# A minibinder against a cupin domain

The target was a bacterial Cupin 2 domain-containing protein. Its binding site combined several strands with neighboring loops, presenting aromatic rings, prolines and charged side chains.

Target sequence: MPDNGNLLDRLPPPGGDESFDTLFERAGTRIERIVSHGHASPPGFWYDQEQAEWVIVVQGEAVLAFADGERREMRAGDWVTIAPHRRHRVESTGPATVWLAVHVDS

Starting sequence of the 81-residue helical minibinder: QPITVEELREMLEVMKKNKVPREFFESARNQVVEYLENNPGAKKEAIKLLKEFAKEGEKRIPEEFEEERKEVEELLKKVEQ

All structures and outcomes here were computed rather than measured, with each substitution's effect inferred from a prediction of the interface. Each step altered the baseline, meaning the best design up to that point, and substitutions always refer to the binder.

## The binder's loop and its surroundings

Step 1 made K19P in the loop between helices 1 and 2, where the lysine's backbone had hydrogen-bonded to target D17. Against the baseline, K19P was predicted to win on binding, and it was carried forward. The proline rested against D17 instead, and its ring may have stiffened the loop in a shape suited to the site.

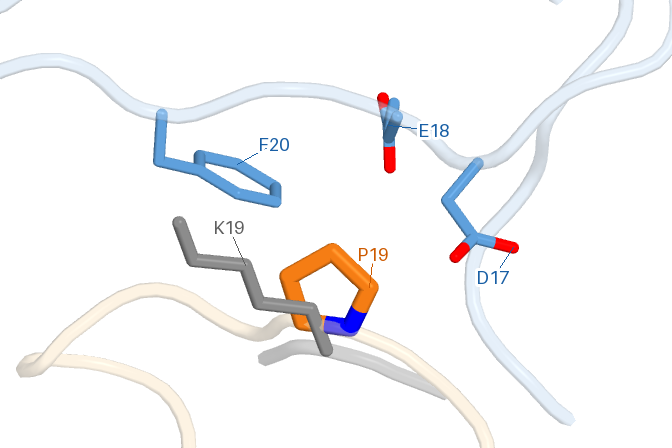
K19P near target D17, E18 and F20, with the old side chain gray, the new one orange and target residues blue. The close-ups each come from a single predicted structure, whose polar contacts are dashed; the text follows the consensus of the predictions, so the two can differ.

Step 2 evaluated E64H in helix 4, where the glutamate had made no lasting target contact. This binder was modelled to bind about as strongly as the baseline, which stayed in place. The histidine hydrogen-bonded to target E25, perhaps gaining little over the bonds to water it replaced.

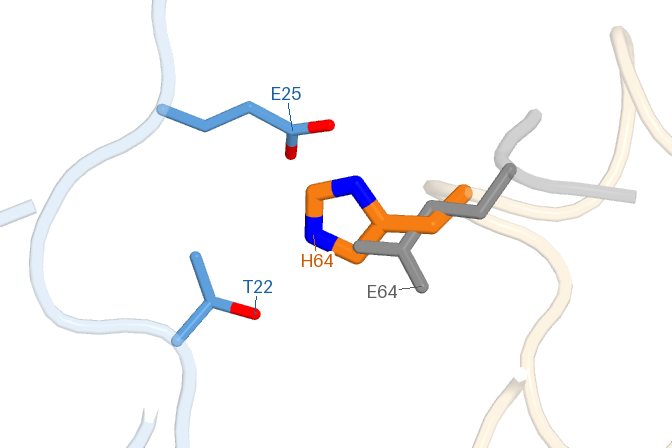
E64H near target T22 and E25.

Step 3 made V20L at a loop valine that had only grazed target F20. When it was introduced, predicted binding held steady, and valine was retained. Leucine likewise only brushed F20, suggesting that the extra carbon buried little new surface. Binder R22 also stopped leaning on target R30.

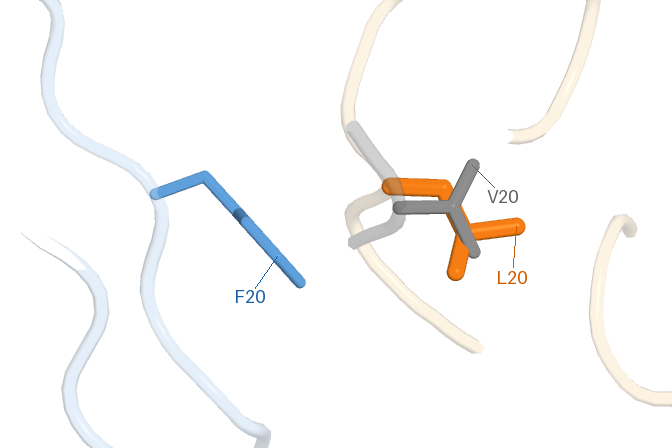
V20L near target F20.

Step 4 combined E7F+P21M+R22D. Binder E7 in helix 1 had touched target P43 and G44, and the loop's P21 had lain against target F20 and Y47. Binder R22, opening helix 2, had formed a salt bridge with target E25 and leaned on target R30. The variant was expected to lose a great deal of affinity. No reliable placement on the target emerged, and the loss could not be assigned to any one substitution.

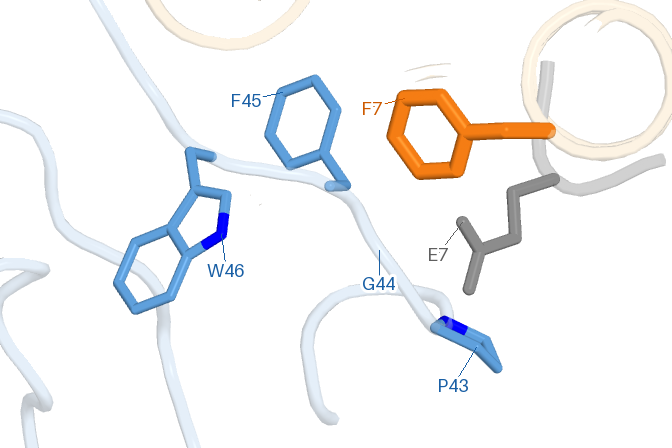
E7F laid onto the earlier design's pose, near target P43, G44, F45 and W46.

## Helix 2 and the surface opposite

Step 5 made E10A+F24Y+Q31D. Binder E10 in helix 1 had touched target P43. In helix 2, F24 had sat against target P42 and F45, while Q31 had hydrogen-bonded to the backbone of target G44 and W46. In the modelled complex, the variant bound less favorably than the baseline. Tyrosine kept the ring's partners, but alanine and aspartate made no stable contact. Binder E7 also lost target P43, binder N30 its hydrogen bond to target D48, and binder E34 its salt bridge with target R87, suggesting loosened edges.

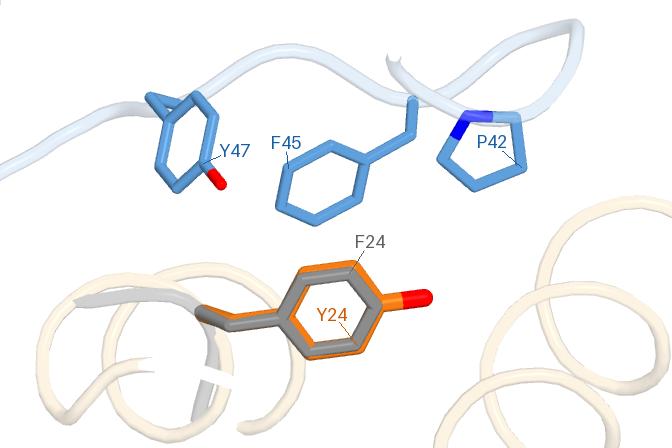
F24Y near target P42, F45 and Y47.

Step 6, R22W+F24Y+Q31V, altered the binder's salt bridge to target E25, its ring against target P42 and F45, and its hydrogen bonds to the target backbone. Against the baseline, it was predicted to lose heavily on binding. Its position on the target was uncertain. Neither tryptophan nor valine could reproduce the polar interactions they replaced, a plausible but unisolated cause.

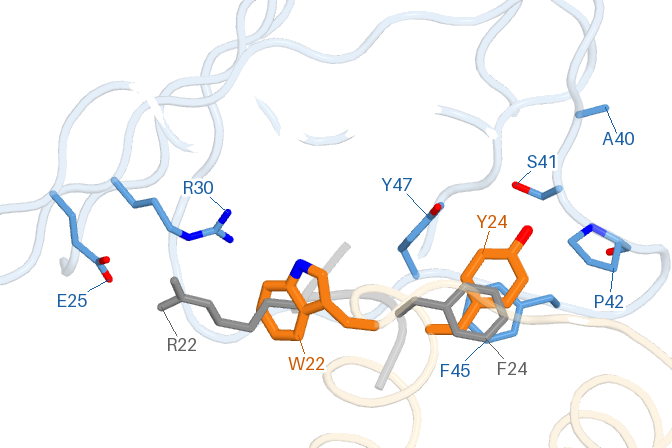
R22W+F24Y near target residues including E25, R30, P42 and F45.

Step 7 evaluated K17E+V20E+E23R. Binder K17, ending helix 1, had skimmed target D17, as binder V20 had target F20. Binder E23 in helix 2 had salt-bridged target R30, hydrogen-bonded to target H103 and nestled against target Y47 and Q49, near the like-charged target E32. This binder was computed to bind far more weakly than the baseline. The arginine paired with target E32 and E53 but faced R30's positive charge. The glutamate at 20 met F20, while binder E7 lost its packing and binder P21 left F20. New salt bridges apparently could not offset the disruption.

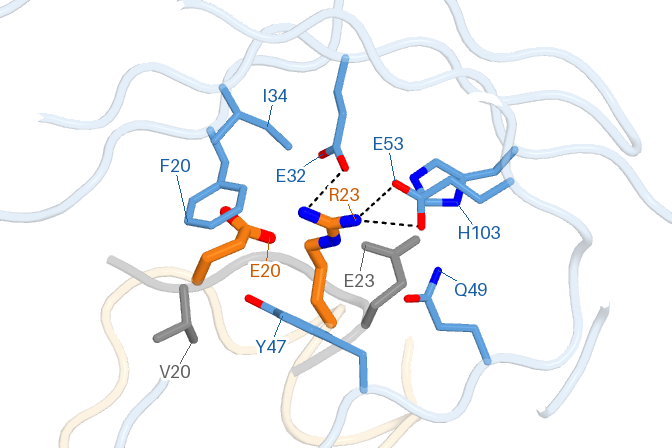
V20E+E23R near target residues including F20, E32, Y47 and E53.

Step 8 made E23D, shortening that same glutamate while preserving its charge. When it was introduced, predicted binding declined sharply. Aspartate still bonded to target R30 and H103, but no longer packed against H103. Binder E7 lost target P43, and binder Q31 its bond to target G44. The shorter reach may have pulled the helix out of position, although these modest changes did not fully explain so large a loss.

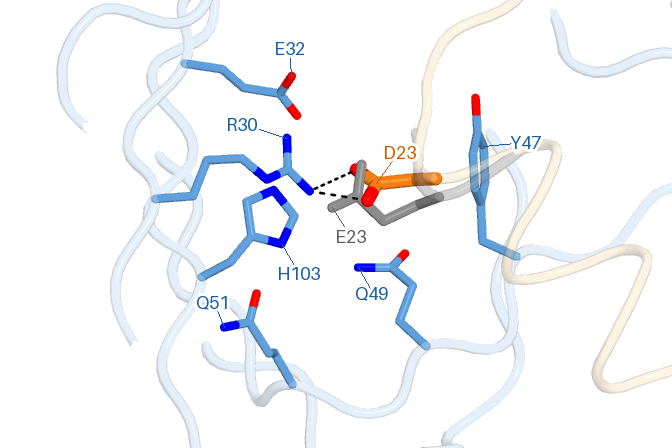
E23D near target residues including R30, Y47, Q49 and H103.

Step 9, Q31F, replaced the amide that had bonded to the backbone of target G44 and W46. The variant was expected to lose affinity. The ring lay against target W46, D48 and R87, but binder E7 lost its packing and binder F24 left target P42. As with the aspartate tried earlier, the backbone bonds vanished, suggesting that this position needed both reach and a hydrogen-bond donor.

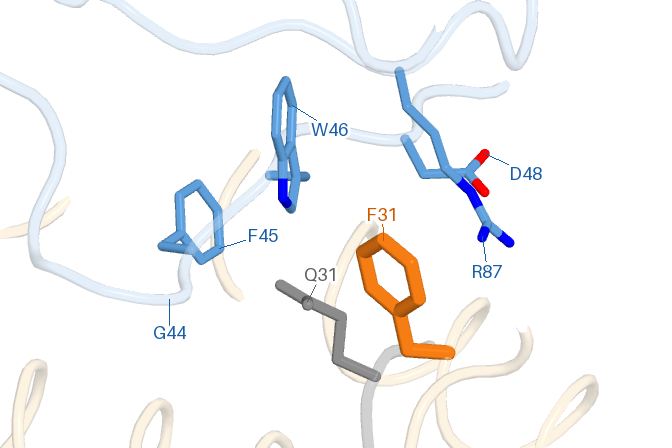
Q31F near target G44, F45, W46, D48 and R87.

Step 10, F24K, replaced the ring lying against target P42 and F45. In the modelled complex, the variant bound far less favorably than the baseline. No dependable arrangement was found, probably because a flexible, charged side chain was a poor partner for that nonpolar patch.

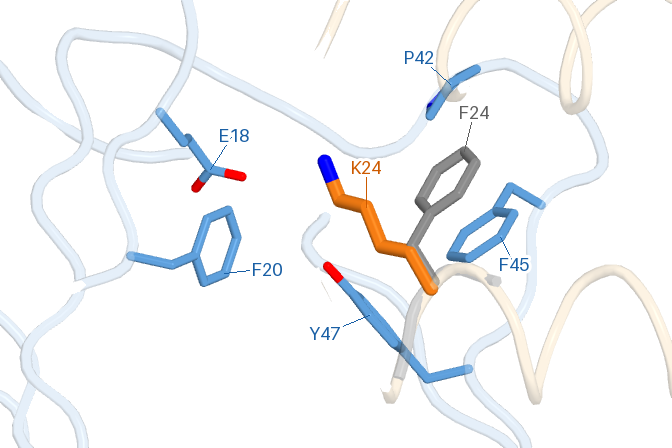
F24K near target E18, F20, P42, F45 and Y47.

## The turn into helix 2

Step 11 made R22D alone, reversing the charge that had paired with target E25. Against the baseline, it was predicted to lose by a wide margin. The binder could not be placed with confidence. Aspartate presumably turned attraction to E25 into repulsion, and the nearby positive target R30 evidently did not compensate.

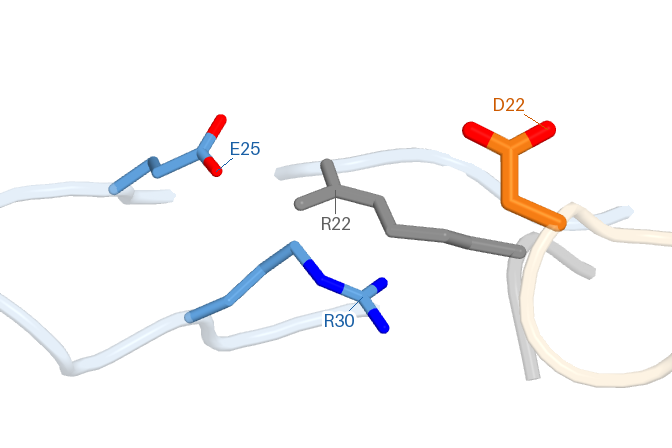
R22D near target E25 and R30.

Step 12 evaluated P21L, at the proline resting on target F20 and Y47. This binder was computed to bind much more weakly than the baseline, and its contacts were unresolved. Proline likely both shaped the turn and fitted compactly against the aromatic rings, roles that leucine, or the earlier methionine, would struggle to fill.

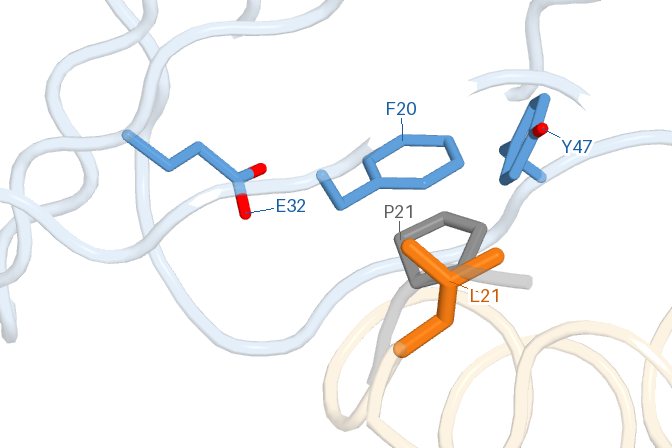
P21L near target F20, E32 and Y47.

## The rim and center of the interface

Step 13 combined V5L+E10Y+N30V. In helix 1, V5 had made no lasting target contact and E10 had touched target P43. In helix 2, N30 had hydrogen-bonded to the backbone of target D48. When these substitutions were introduced, predicted binding improved, and all three joined K19P in the baseline. Leucine stayed off the target, tyrosine covered target P42 and P43, and valine rested on D48. Aromatic rings pack well against prolines, which offered one likely explanation, but valine could also have contributed.

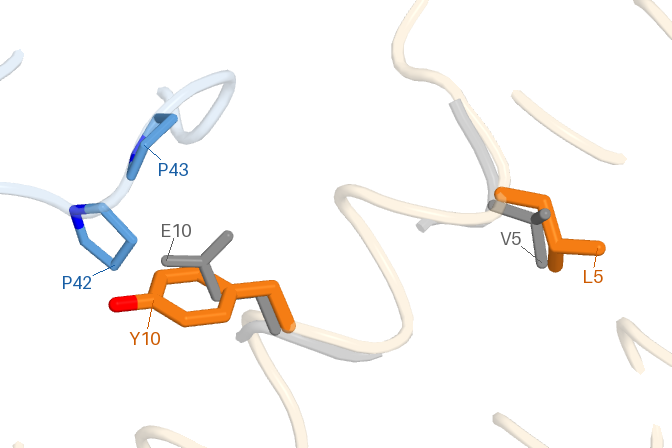
V5L+E10Y with target P42 and P43.

Step 14 made F24Y+E63K+E64L. Binder F24 had contacted target P42 and F45. In helix 4, E63 had no regular target partner, and E64 now lay near the like-charged target E25. The variant was expected to lose affinity. Tyrosine kept the ring contacts and neither helix 4 replacement engaged the target, while binder Q31 gained packing on target W46 but lost its bond to target G44. The added hydroxyl may have been unwelcome, though it was not tested alone.

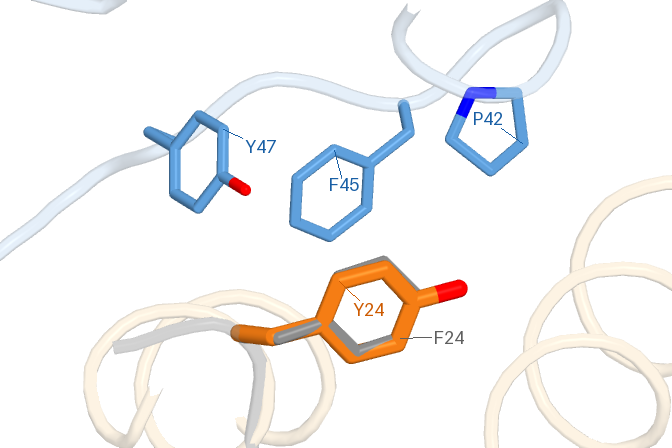
F24Y near target P42, F45 and Y47.

Step 15, E23R+F24Y+A28L, changed the glutamate paired with target R30, the neighboring ring, and a helix 2 alanine that had grazed target F45. In the modelled complex, the variant bound far less favorably than the baseline. The binder shifted, its arginine pairing with target E32 and E53 and its leucine finding no stable partner. Binder Y24 kept the ring contacts, but binder Y10 slid from target P42 toward G44. Charge reversal plausibly contributed to the displacement.

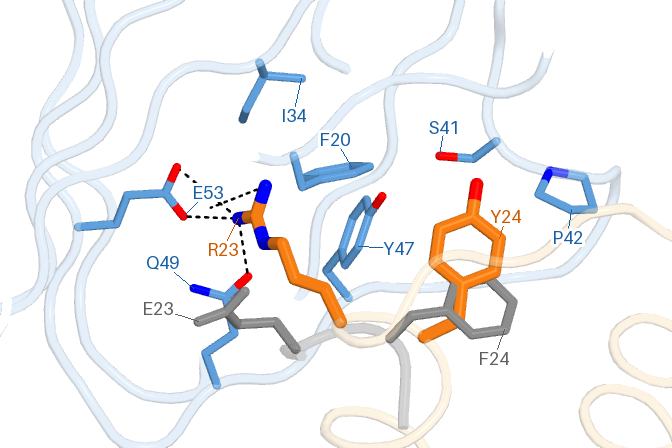
E23R+F24Y near target residues including P42, Y47, Q49 and E53.

Step 16, L5V, restored the original residue at a position without steady target contact. Against the baseline, it was predicted to tie on binding, so leucine stayed. Valine made no contact either, which implied that the gain in step 13 came from E10Y, N30V or both.

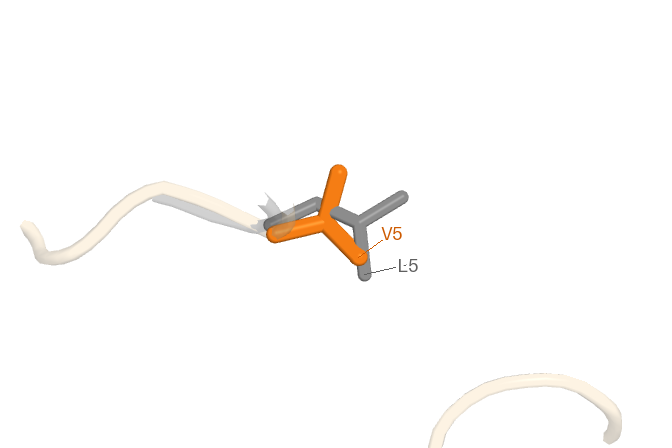
L5V, with no target residue near enough to draw.

Step 17 evaluated Y10E+E23R+E64F. Binder Y10 had covered target P42 and P43, binder E23 had paired with target R30, and binder E64 had lain near target E25. This binder was computed to bind far more weakly than the baseline. It shifted, with glutamate only skimming target P43 and G44, arginine pairing with target E32, and phenylalanine finding no partner. Binder F24 also left P42. Both lost packing and reversed charge may have mattered.

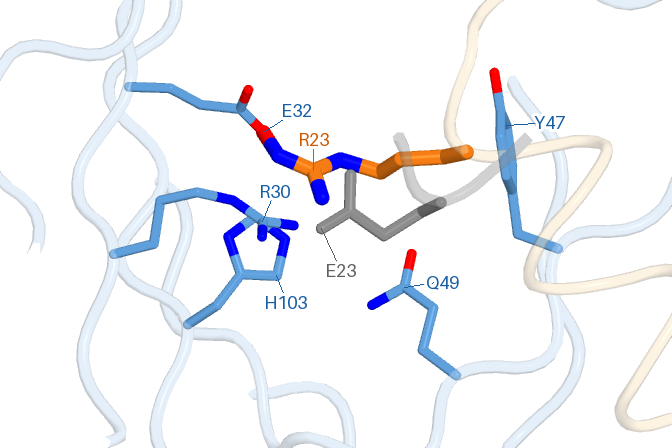
E23R near target R30, E32, Y47, Q49 and H103.

## The whole interface

The best design was that of step 13, carrying V5L+E10Y+K19P+N30V. It was predicted to bind far better than the start, with a confidently modelled interface.

Final sequence: QPITLEELRYMLEVMKKNPVPREFFESARVQVVEYLENNPGAKKEAIKLLKEFAKEGEKRIPEEFEEERKEVEELLKKVEQ

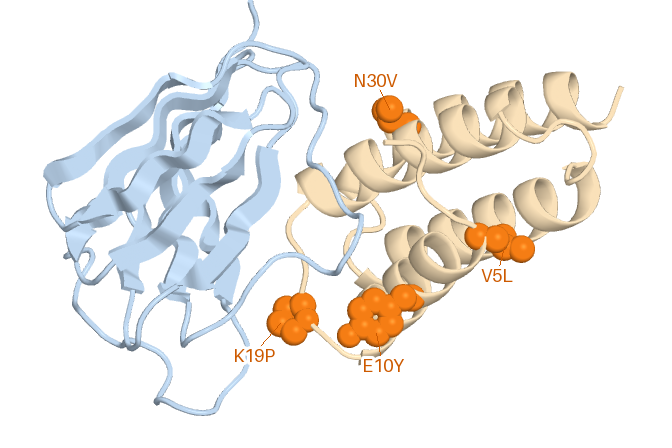
The final complex, with the target pale blue, the binder pale orange and side chains differing from the start as orange spheres.

The predictions favored a center built on binder positions 21 to 24: proline against target F20 and Y47, arginine for target E25, a full-length glutamate for target R30 and H103, and phenylalanine on target P42 and F45. Around it, they favored proline at binder position 19, a glutamine at 31 that could bond to the target backbone, and tyrosine at 10 together with valine at 30. Binder positions 5, 20 and 64 tolerated the single substitutions tried.

They disfavored replacing binder P21 with a longer side chain, reversing the charge at 22, shortening 23, putting lysine at 24 or placing a ring at 31. Every variant containing E23R or F24Y also fared worse, though always alongside other substitutions. Overall, the predictions favored adding packing at the rim while preserving the charge, length and shape of the central side chains.